User: What is the target, and where does the antibody sit on it?

Model: It is a CRM domain-containing protein from Lactobacillaceae, possibly just one domain of it. The antibody Fv is modelled across a helical surface and neighbouring loops. All structures and outcomes here come from prediction, so real binding may differ.

User: Here are the sequences.

Target: MTLTGKQKHYLRSQGQTMKPLFRVGKNAVTPEFIDQVDTALAKRELIKISLLPAAEVSLTEALSGLQNALPTVEVAQTIGKTALLYRPASKEKNRHYSVEVQKLGTPQ

Starting Fv: VH: EVQLQQSGAELVKPGASVKLSCTSSGFAFPNNFIQWVKQRPEEGLEWIGRILPSFNYTKYDPKFQGKATITVDTSSNTAYLQLNSLTSEDTALYYCTRLDQKNGKFYAYWGQGTLVTVSA VL: DIQMTQSPASLSASVGETVTITCRASGNIIGPLSWFQQKQGKSPQLLVYSASGLADGVPSRFSGSGSGTQYSLKINSLQPEDFGTYYCQHFLGSGFTFGGGTKLEIK

Modelled complex:
């Protein structure tokens, strides 16, 4: 799935004041970290993560590994060592950001 | 060419466990998912779960949590499906499958299937 | 979770006819929807990905469409090799869900 400029702009505005929910440290992207991200996105749809100074991988490498493990995750923004991650929730009760994202993807 | 070769048919008793294998060639095994799918006789397809070998990362359909365990041996390019506490409802054909994406197109590869028969 | 209901469950048709198979979701699908073909005694094969993209080697007489809760697979001018069972499949989050299947039989 590819987000449009309008969709990314919406997600960035919603994430502007978010603090990183999870941090990638020396051990890089682990199965435990992947599960944390998966579970959080299933409930929240939009989260921020950051890379700690001790991380031995780049943000690009960490995001590539995460997207390989969770292939429907989209990166809405990167700033320095932080990334804003988006994935629509599968349960309708958890859908919040994806409702507006879907509206912004509707052809005019 | 990508090929997925599965282990042979199994005849097992209720309550036992069985371990099926799926060996791949023609692709870099650790960098892509291997998935398992169940098909009971004359019935539809059910997704069991998947593993990403490079991270040893698994996910399961909730119906199979506790029933199935997916593992991998990267040195032999082999994924495994273990089924525990077998009952007659576990009698089925089990497929391993892989979905690749290249240049915006998708390619699906399937093993030939392994028949598991659970019989007293 | 979102469940997929295929209709019809079975369908009889003649060579040369055009048929449409549908897949209805219990809630809006956000994400890829695929179609697979399974011939008797064979492994499934991918036909359509992302609702409308044709997999490599799939004849142009196959087409997929739809969005939201309703998706369709259309087969124009049926050929003898098209008979078998068709499944829709939805990928959401980190999991997959298959529809119940549609068996396409020769009349």
């Amino acid at each position: 799935m590819t987000l449009t400029g309008k969709q990314k702009h919406y997600l960035r505005s919603q994430g502007q004041t978010m603090k990183p929910l999870f941090r990638v440290g020396k051990n890089a992207v682990t199965p435990e970290f992947i599960d944390q991200v998966d579970t959080a996105l299933a409930k929240r749809e939009l989260i921020k993560i950051s890379l700690l100074p001790a991380a031995e991988v780049s943000l690009t490498e960490a995001l590539s590994g995460l997207q390989n493990a969770l292939p429907t995750v989209e990166v809405a923004q990167t700033i320095g060592k932080t990334a804003l991650l988006y994935r629509p929730a599968s349960k309708e009760k958890n859908r919040h950001y994806s409702v507006e994202v879907q509206k912004l993807g509707t052809p005019q | 060419e990508v090929q997925l070769q599965q282990s042979g048919a199994e005849l097992v008793k209720p309550g036992a466990s069985v371990k099926l294998s799926c060996t791949s060639s023609g692709f870099a095994f650790p960098n892509n998912f291997i998935q398992w799918v169940k098909q009971r006789p004359e019935e539809g397809l059910e997704w069991i779960g998947r593993i990403l070998p490079s991270f040893n990362y698994t996910k399961y359909d909730p119906k199979f949590q506790g029933k199935a365990t997916i593992t991998v041996d990267t040195s032999s390019n082999t994924a495994y499906l273990q089924l525990n506490s077998l009952t007659s409802e576990d009698t089925a054909l089990y497929y391993c499958t892989r979905l690749d994406q290249k240049n915006g197109k998708f390619y699906a590869y399937w093993g030939q299937g392994t028949l598991v028969t659970v019989s007293a | 979770d979102i469940q997929m209901t295929q209709s019809p469950a079975s369908l009889s048709a003649s060579v040369g006819e055009t048929v449409t198979i549908t897949c209805r979701a219990s809630g809006n699908i956000i994400g890829p929807l695929s179609w697979f073909q399974q011939k008797q005694g064979k492994s499934p094969q991918l036909l359509v990905y992302s609702a409308s993209g044709l997999a490599d080697g799939v004849p142009s007489r196959f087409s997929g469409s739809g969005s939201g809760t309703q998706y369709s697979l259309k087969i124009n001018s049926l050929q003898p090799e098209d008979f078998g069972t068709y499944y829709c499949q939805h990928f959401l989050g980190s999991g997959f869900t298959f529809g119940g299947g549609t068996k396409l039989e020769i009349k």

What holds them together?

Model: Numbering is sequential along each chain. Antibody residues carry HC (heavy chain) or LC (light chain), and unlabelled residues are the target's. HC Phe55 and HC Tyr57 cover a hydrophobic patch around Ile34, HC Arg50 hydrogen-bonds to the Ala69 backbone, and the LC loops reach Thr72, Pro88 and Ser90. Each step mutates the incumbent, the best design so far.

User: LC P32F replaces a proline with no steady target contact. Can this variant out-bind the incumbent?

Model: No, it is predicted to fall far short. No reliable pose emerges, so contacts cannot explain why.

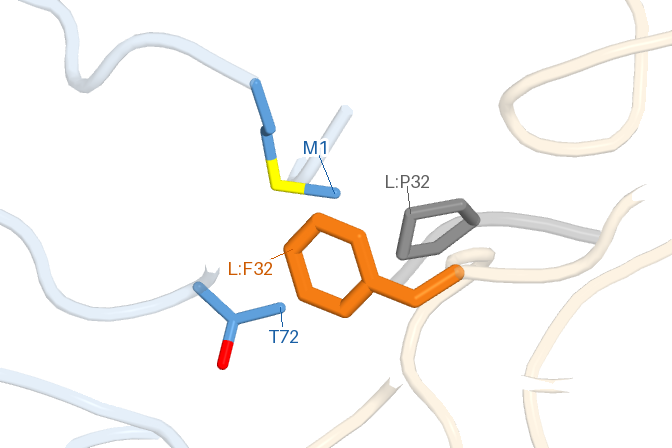
LC P32F near Met1 and Thr72, with the old side chain gray, the new one orange and target residues blue. Each close-up shows one of several predicted models, with close polar atoms joined by dashes; the text follows the consensus of the predictions, so the two can differ.

User: In HC Y57D + LC L92Y, the old tyrosine touches Pro31, Ile34, Ala69 and Leu70 and hydrogen-bonds to Asp35, while the leucine meets Ser90. Does the pair undermine the incumbent?

Model: Yes, badly, by prediction, and the pose becomes uncertain. Trading a ring for a negative charge near Asp35 is a plausible cause, though neither mutation is isolated.

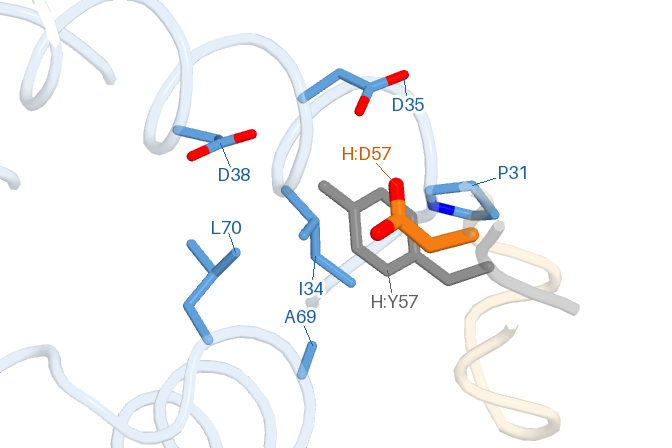
HC Y57D laid onto the earlier pose, near Pro31, Ile34, Asp35 and Asp38.

User: HC N56M + LC G31L changes residues that only graze Pro31 and Met1, respectively. Is it an improvement?

Model: No, a large predicted regression, with no dependable pose. The loop may need glycine's flexibility, but either mutation could be responsible.

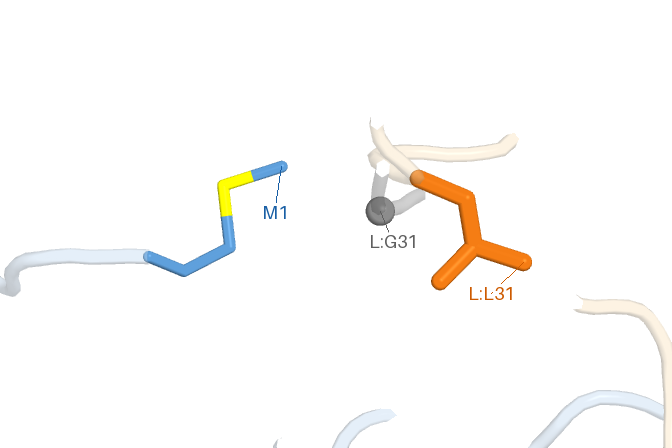
LC G31L laid onto the earlier pose, near Met1.

User: HC F33R removes a ring lying against Asn68, Ala69 and Pro71. Is that neutral for binding?

Model: No, it is predicted to be detrimental. Arginine keeps only Pro71, while HC Leu52 loses Asn68 and HC Phe55 loses Gly65. A long, charged side chain probably suits this largely nonpolar spot poorly.

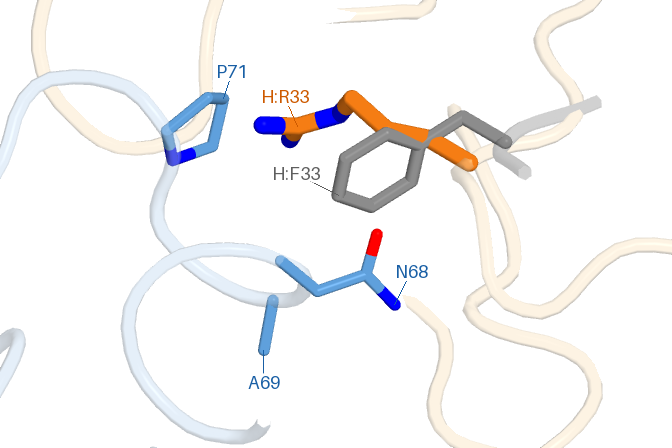
HC F33R beside Asn68, Ala69 and Pro71.

User: HC F33H + LC I30N replaces that same ring and an isoleucine resting on Pro88 and Arg95. How would binding shift?

Model: It would likely weaken sharply, and the model finds no convincing pose. Both mutations make hydrophobic contacts more polar, which may be the cost.

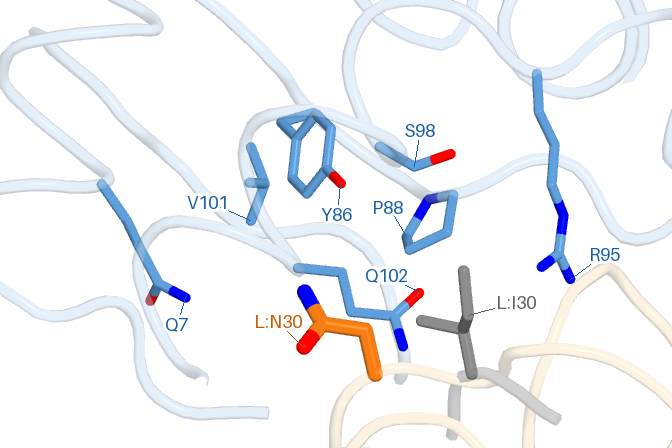
LC I30N with Pro88, Arg95 and Ser98.

User: HC Gly104 has no stable contact. I'm curious whether HC G104R leaves the target bound more firmly.

Model: Yes, more firmly in the prediction, so it becomes the incumbent. Arginine forms a salt bridge with Glu74. HC Gln101 and HC Phe106 also settle against Pro71, and HC Lys59 pairs with Asp35. The added reach seems to anchor CDR-H3 to the target.

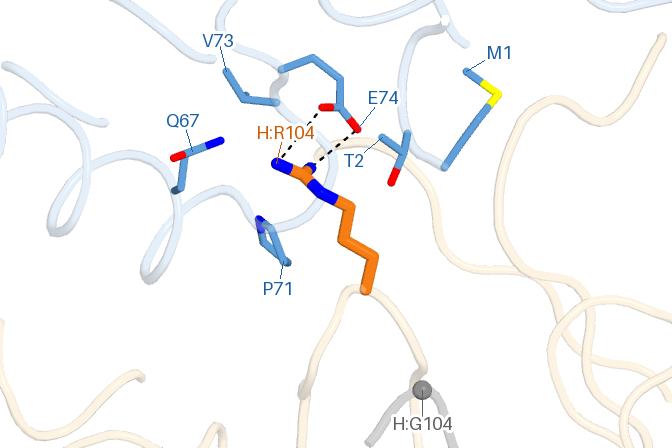
HC G104R, with the old binder laid onto the new pose, near Thr2, Pro71 and Glu74.

User: In HC F33P + LC P32F, the outgoing phenylalanine touches Ala69 and Pro71, and the outgoing proline brushes Thr72. Can this variant out-bind the incumbent?

Model: Yes, it is predicted to, and both mutations carry forward. LC Phe32 spreads over Met1, Thr72 and Pro88. HC Pro33 just skims Asn68, to which the HC Asn31 backbone now hydrogen-bonds, while the HC Lys59 bridge to Asp35 goes. LC P32F alone fared very poorly in the starting design, so its value apparently depends on HC Pro33, HC Arg104 or both.

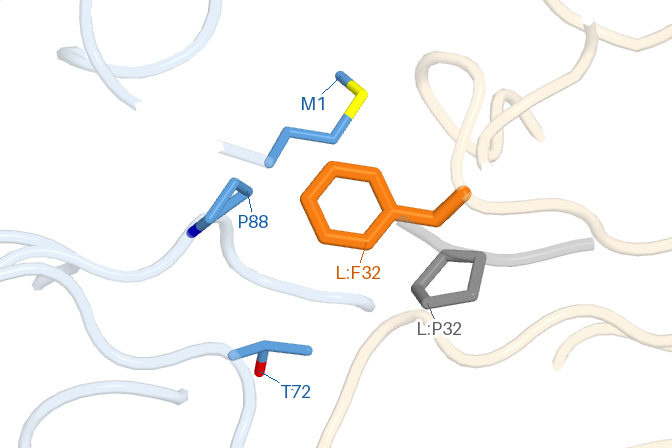
LC P32F with Met1, Thr72 and Pro88.

User: LC I30F + LC F91I changes an isoleucine now against Arg95 and Gln102 and a phenylalanine against Thr72. Does that undermine the incumbent?

Model: No, it builds on it, according to the model, and this is the new incumbent. LC Phe30 covers Pro88, Ala89, Arg95 and Ser98, while LC Ile91 hardly reaches Thr72. LC Ile2 and the LC Asn28 backbone gain Ser90, though HC Lys59 loses Asp38. The broad ring plausibly fits the loop better, but the credit cannot be divided.

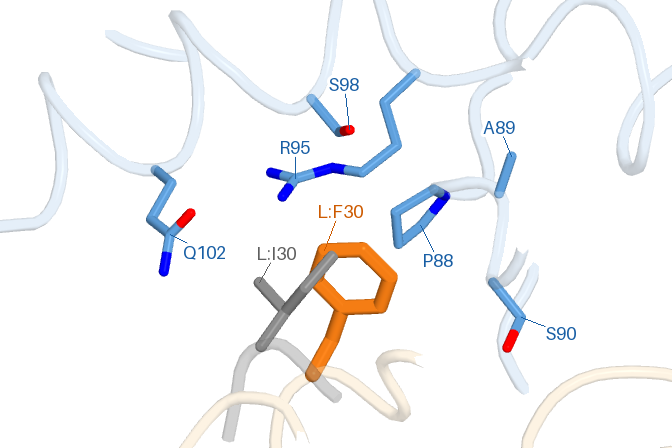
LC I30F among Pro88, Ala89, Arg95 and Ser98.

User: LC Leu92 lies against Arg87 and Ser90. Does LC L92F represent an improvement?

Model: No, a large regression in computed binding. The ring keeps both contacts and adds Thr72 and Pro88, while LC Ile2 loses Ser90. Crowding is possible, but the contacts do not really explain the drop.

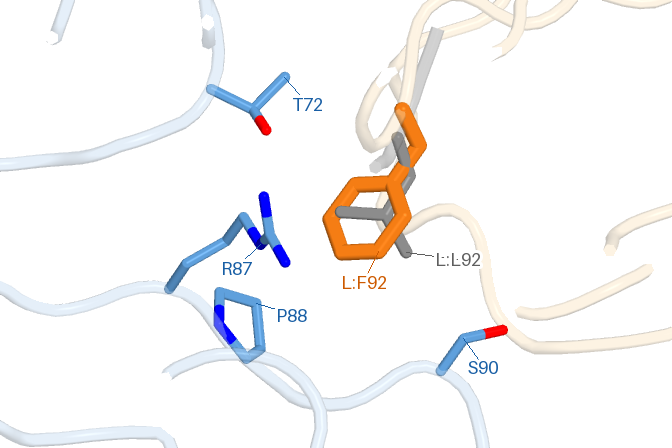
LC L92F with Thr72, Arg87, Pro88 and Ser90.

User: HC Gln101 hydrogen-bonds to Asn68 and leans on Pro71. Is HC Q101I neutral?

Model: No, it is expected to be very detrimental. Isoleucine keeps Pro71 without the hydrogen bond, and LC Phe96 comes away from Pro71. A side chain branched near the backbone, with no polar group, may fit badly here.

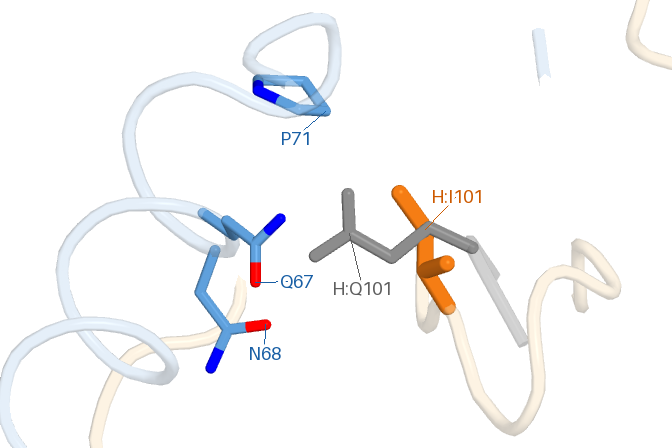
HC Q101I near Gln67, Asn68 and Pro71.

User: In HC N56M + HC R104I, the asparagine skims Pro31, and the arginine bonds to Glu74 and the backbone of Pro71 and Val73. How would binding shift?

Model: It would likely weaken. Methionine still only skims Pro31, and isoleucine makes no lasting contact. Losing that polar anchor is the likelier cause, although HC Lys59 regains Asp38.

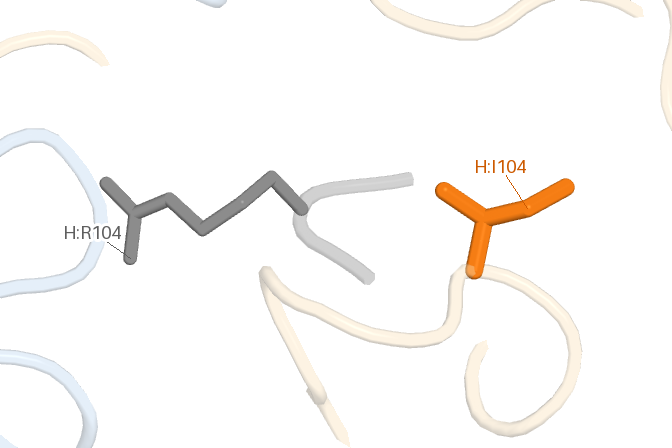
HC R104I, with the old binder laid onto the new pose and no target residue close enough to draw.

User: HC F55L + HC Q101R changes the ring on Val29, Ile34 and Gly65 and the glutamine on Asn68 and Pro71. Is the target held more firmly?

Model: Yes, more firmly by prediction, making this the incumbent. Leucine keeps the same partners, so that patch seems not to need a ring. Arginine keeps Pro71 without bonding to Asn68, so that bond appears dispensable. With HC Arg104 also losing its Pro71 backbone bond, the contacts leave the gain unexplained.

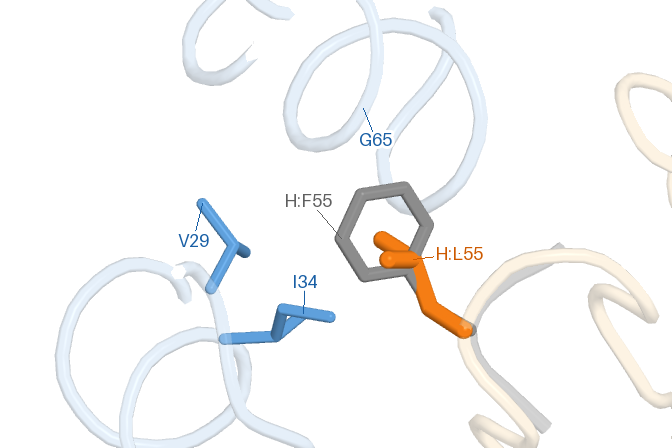
HC F55L against Val29, Ile34 and Gly65.

User: In HC Y57W + HC R101W, the tyrosine covers Pro31, Ile34 and Ala69 and bonds to Asp35, and the arginine rests on Pro71. Can this variant out-bind the incumbent?

Model: No, the prediction is a tie, so the incumbent stays. HC Trp57 retains those partners and adds Leu70. HC Trp101 keeps Pro71 and hydrogen-bonds to the Asn68 backbone. Both sites seem to accept a large ring with a hydrogen-bond donor.

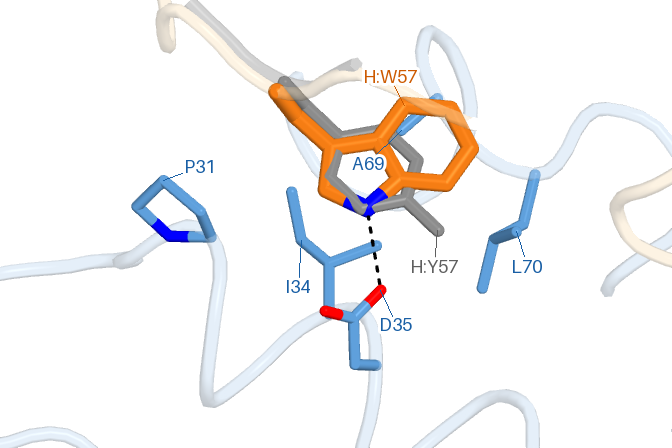
HC Y57W with Pro31, Ile34, Asp35, Ala69 and Leu70.

User: HC Arg104 now lies along Thr2 and pairs with Glu74. Does HC R104N undermine the incumbent?

Model: Yes, severely in the model. Asparagine scarcely reaches Thr2 and leaves Glu74 behind, while LC Asn28 trades its Ser90 bonds for Arg95 and Gln102. The side chain is probably too short to hold this edge of the site.

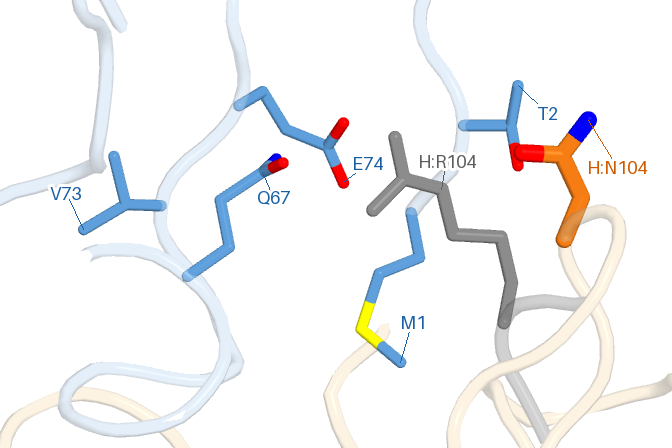
HC R104N near Thr2 and Glu74.

User: HC Leu99 makes only glancing contact with Pro71. Is HC L99K an improvement?

Model: No, a large predicted regression. Lysine finds no steady partner, and HC Arg101 and HC Phe106 both lose Pro71. Leucine may support the loop's shape in a way a charged residue cannot.

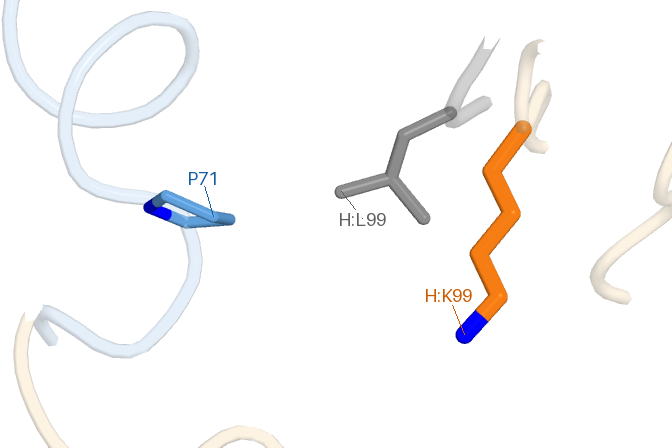
HC L99K near Pro71.

User: HC R104E reverses the charge on the residue touching Thr2 and Glu74. Is that neutral for binding?

Model: Yes, about neutral as computed, and the incumbent stays. Glutamate gives up the salt bridge but lies against Thr2 and hydrogen-bonds to it. Positive charge therefore seems optional, provided a long polar side chain finds a partner.

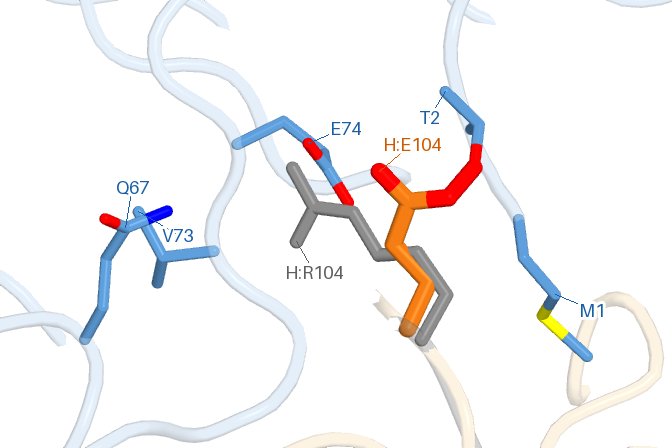
HC R104E near Thr2 and Glu74.

User: HC R104K + LC F96Y changes that arginine and a phenylalanine resting on Pro71. How would binding shift?

Model: It would probably not shift, so neither mutation is kept. Lysine preserves the Thr2 contact and Glu74 bridge, as its length and charge would suggest. Tyrosine only brushes Pro71, and HC Arg101 leaves Pro71 to pair with Glu74, perhaps offsetting the lost packing.

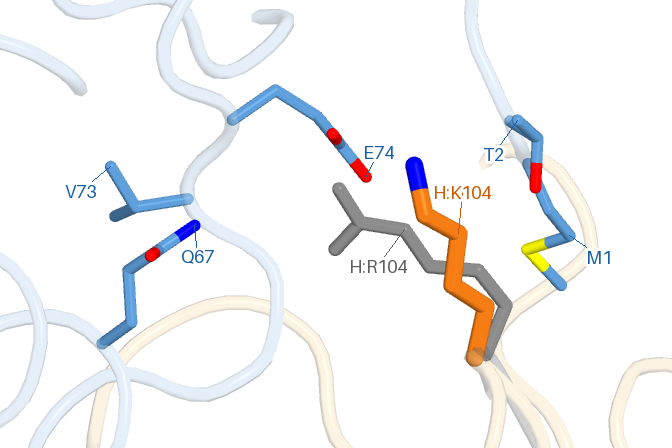
HC R104K near Thr2 and Glu74.

User: Which design is best overall?

Model: The one carrying HC F33P + HC F55L + HC Q101R + HC G104R + LC I30F + LC P32F + LC F91I. It is predicted to bind far better than the start, with a confidently modelled interface.

Final Fv: VH: EVQLQQSGAELVKPGASVKLSCTSSGFAFPNNPIQWVKQRPEEGLEWIGRILPSLNYTKYDPKFQGKATITVDTSSNTAYLQLNSLTSEDTALYYCTRLDRKNRKFYAYWGQGTLVTVSA VL: DIQMTQSPASLSASVGETVTITCRASGNIFGFLSWFQQKQGKSPQLLVYSASGLADGVPSRFSGSGSGTQYSLKINSLQPEDFGTYYCQHILGSGFTFGGGTKLEIK

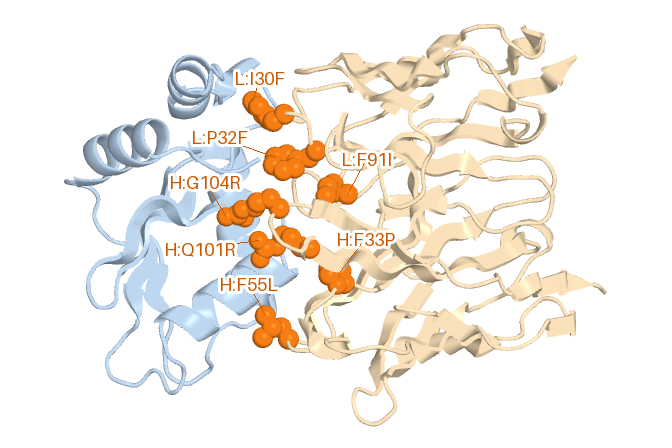
The final complex, with the target pale blue, the binder pale orange and side chains that differ from the start as orange spheres.

User: What does this target want from a binder?

Model: The predictions favor hydrophobic cover around Ile34 and Ala69, from HC Leu52, HC Leu55 and an aromatic at HC 57 that can hydrogen-bond to Asp35. HC Arg50 bonds to the Ala69 backbone, and LC Ser94 to Asp38. Pro71 is enclosed by HC Arg101, HC Phe106 and LC Phe96, with HC Leu99 probably supporting them.

At HC 104, they favor a long, charged side chain that engages Thr2 or Glu74: arginine, glutamate or, tested only in a pair, lysine. On the LC side, they favor phenylalanine at 30 against Pro88 and Arg95, leucine at 92 against Arg87 and Ser90, and phenylalanine at 32 against Met1 and Thr72, though that last choice depends on the surrounding mutations.

They disfavor arginine at HC 33, lysine at HC 99, isoleucine at HC 101, short side chains at HC 104 and phenylalanine at LC 92, where extra contacts come with weaker predicted binding. Aspartate at HC 57 and asparagine at LC 30 also look risky, though each appears only alongside another mutation.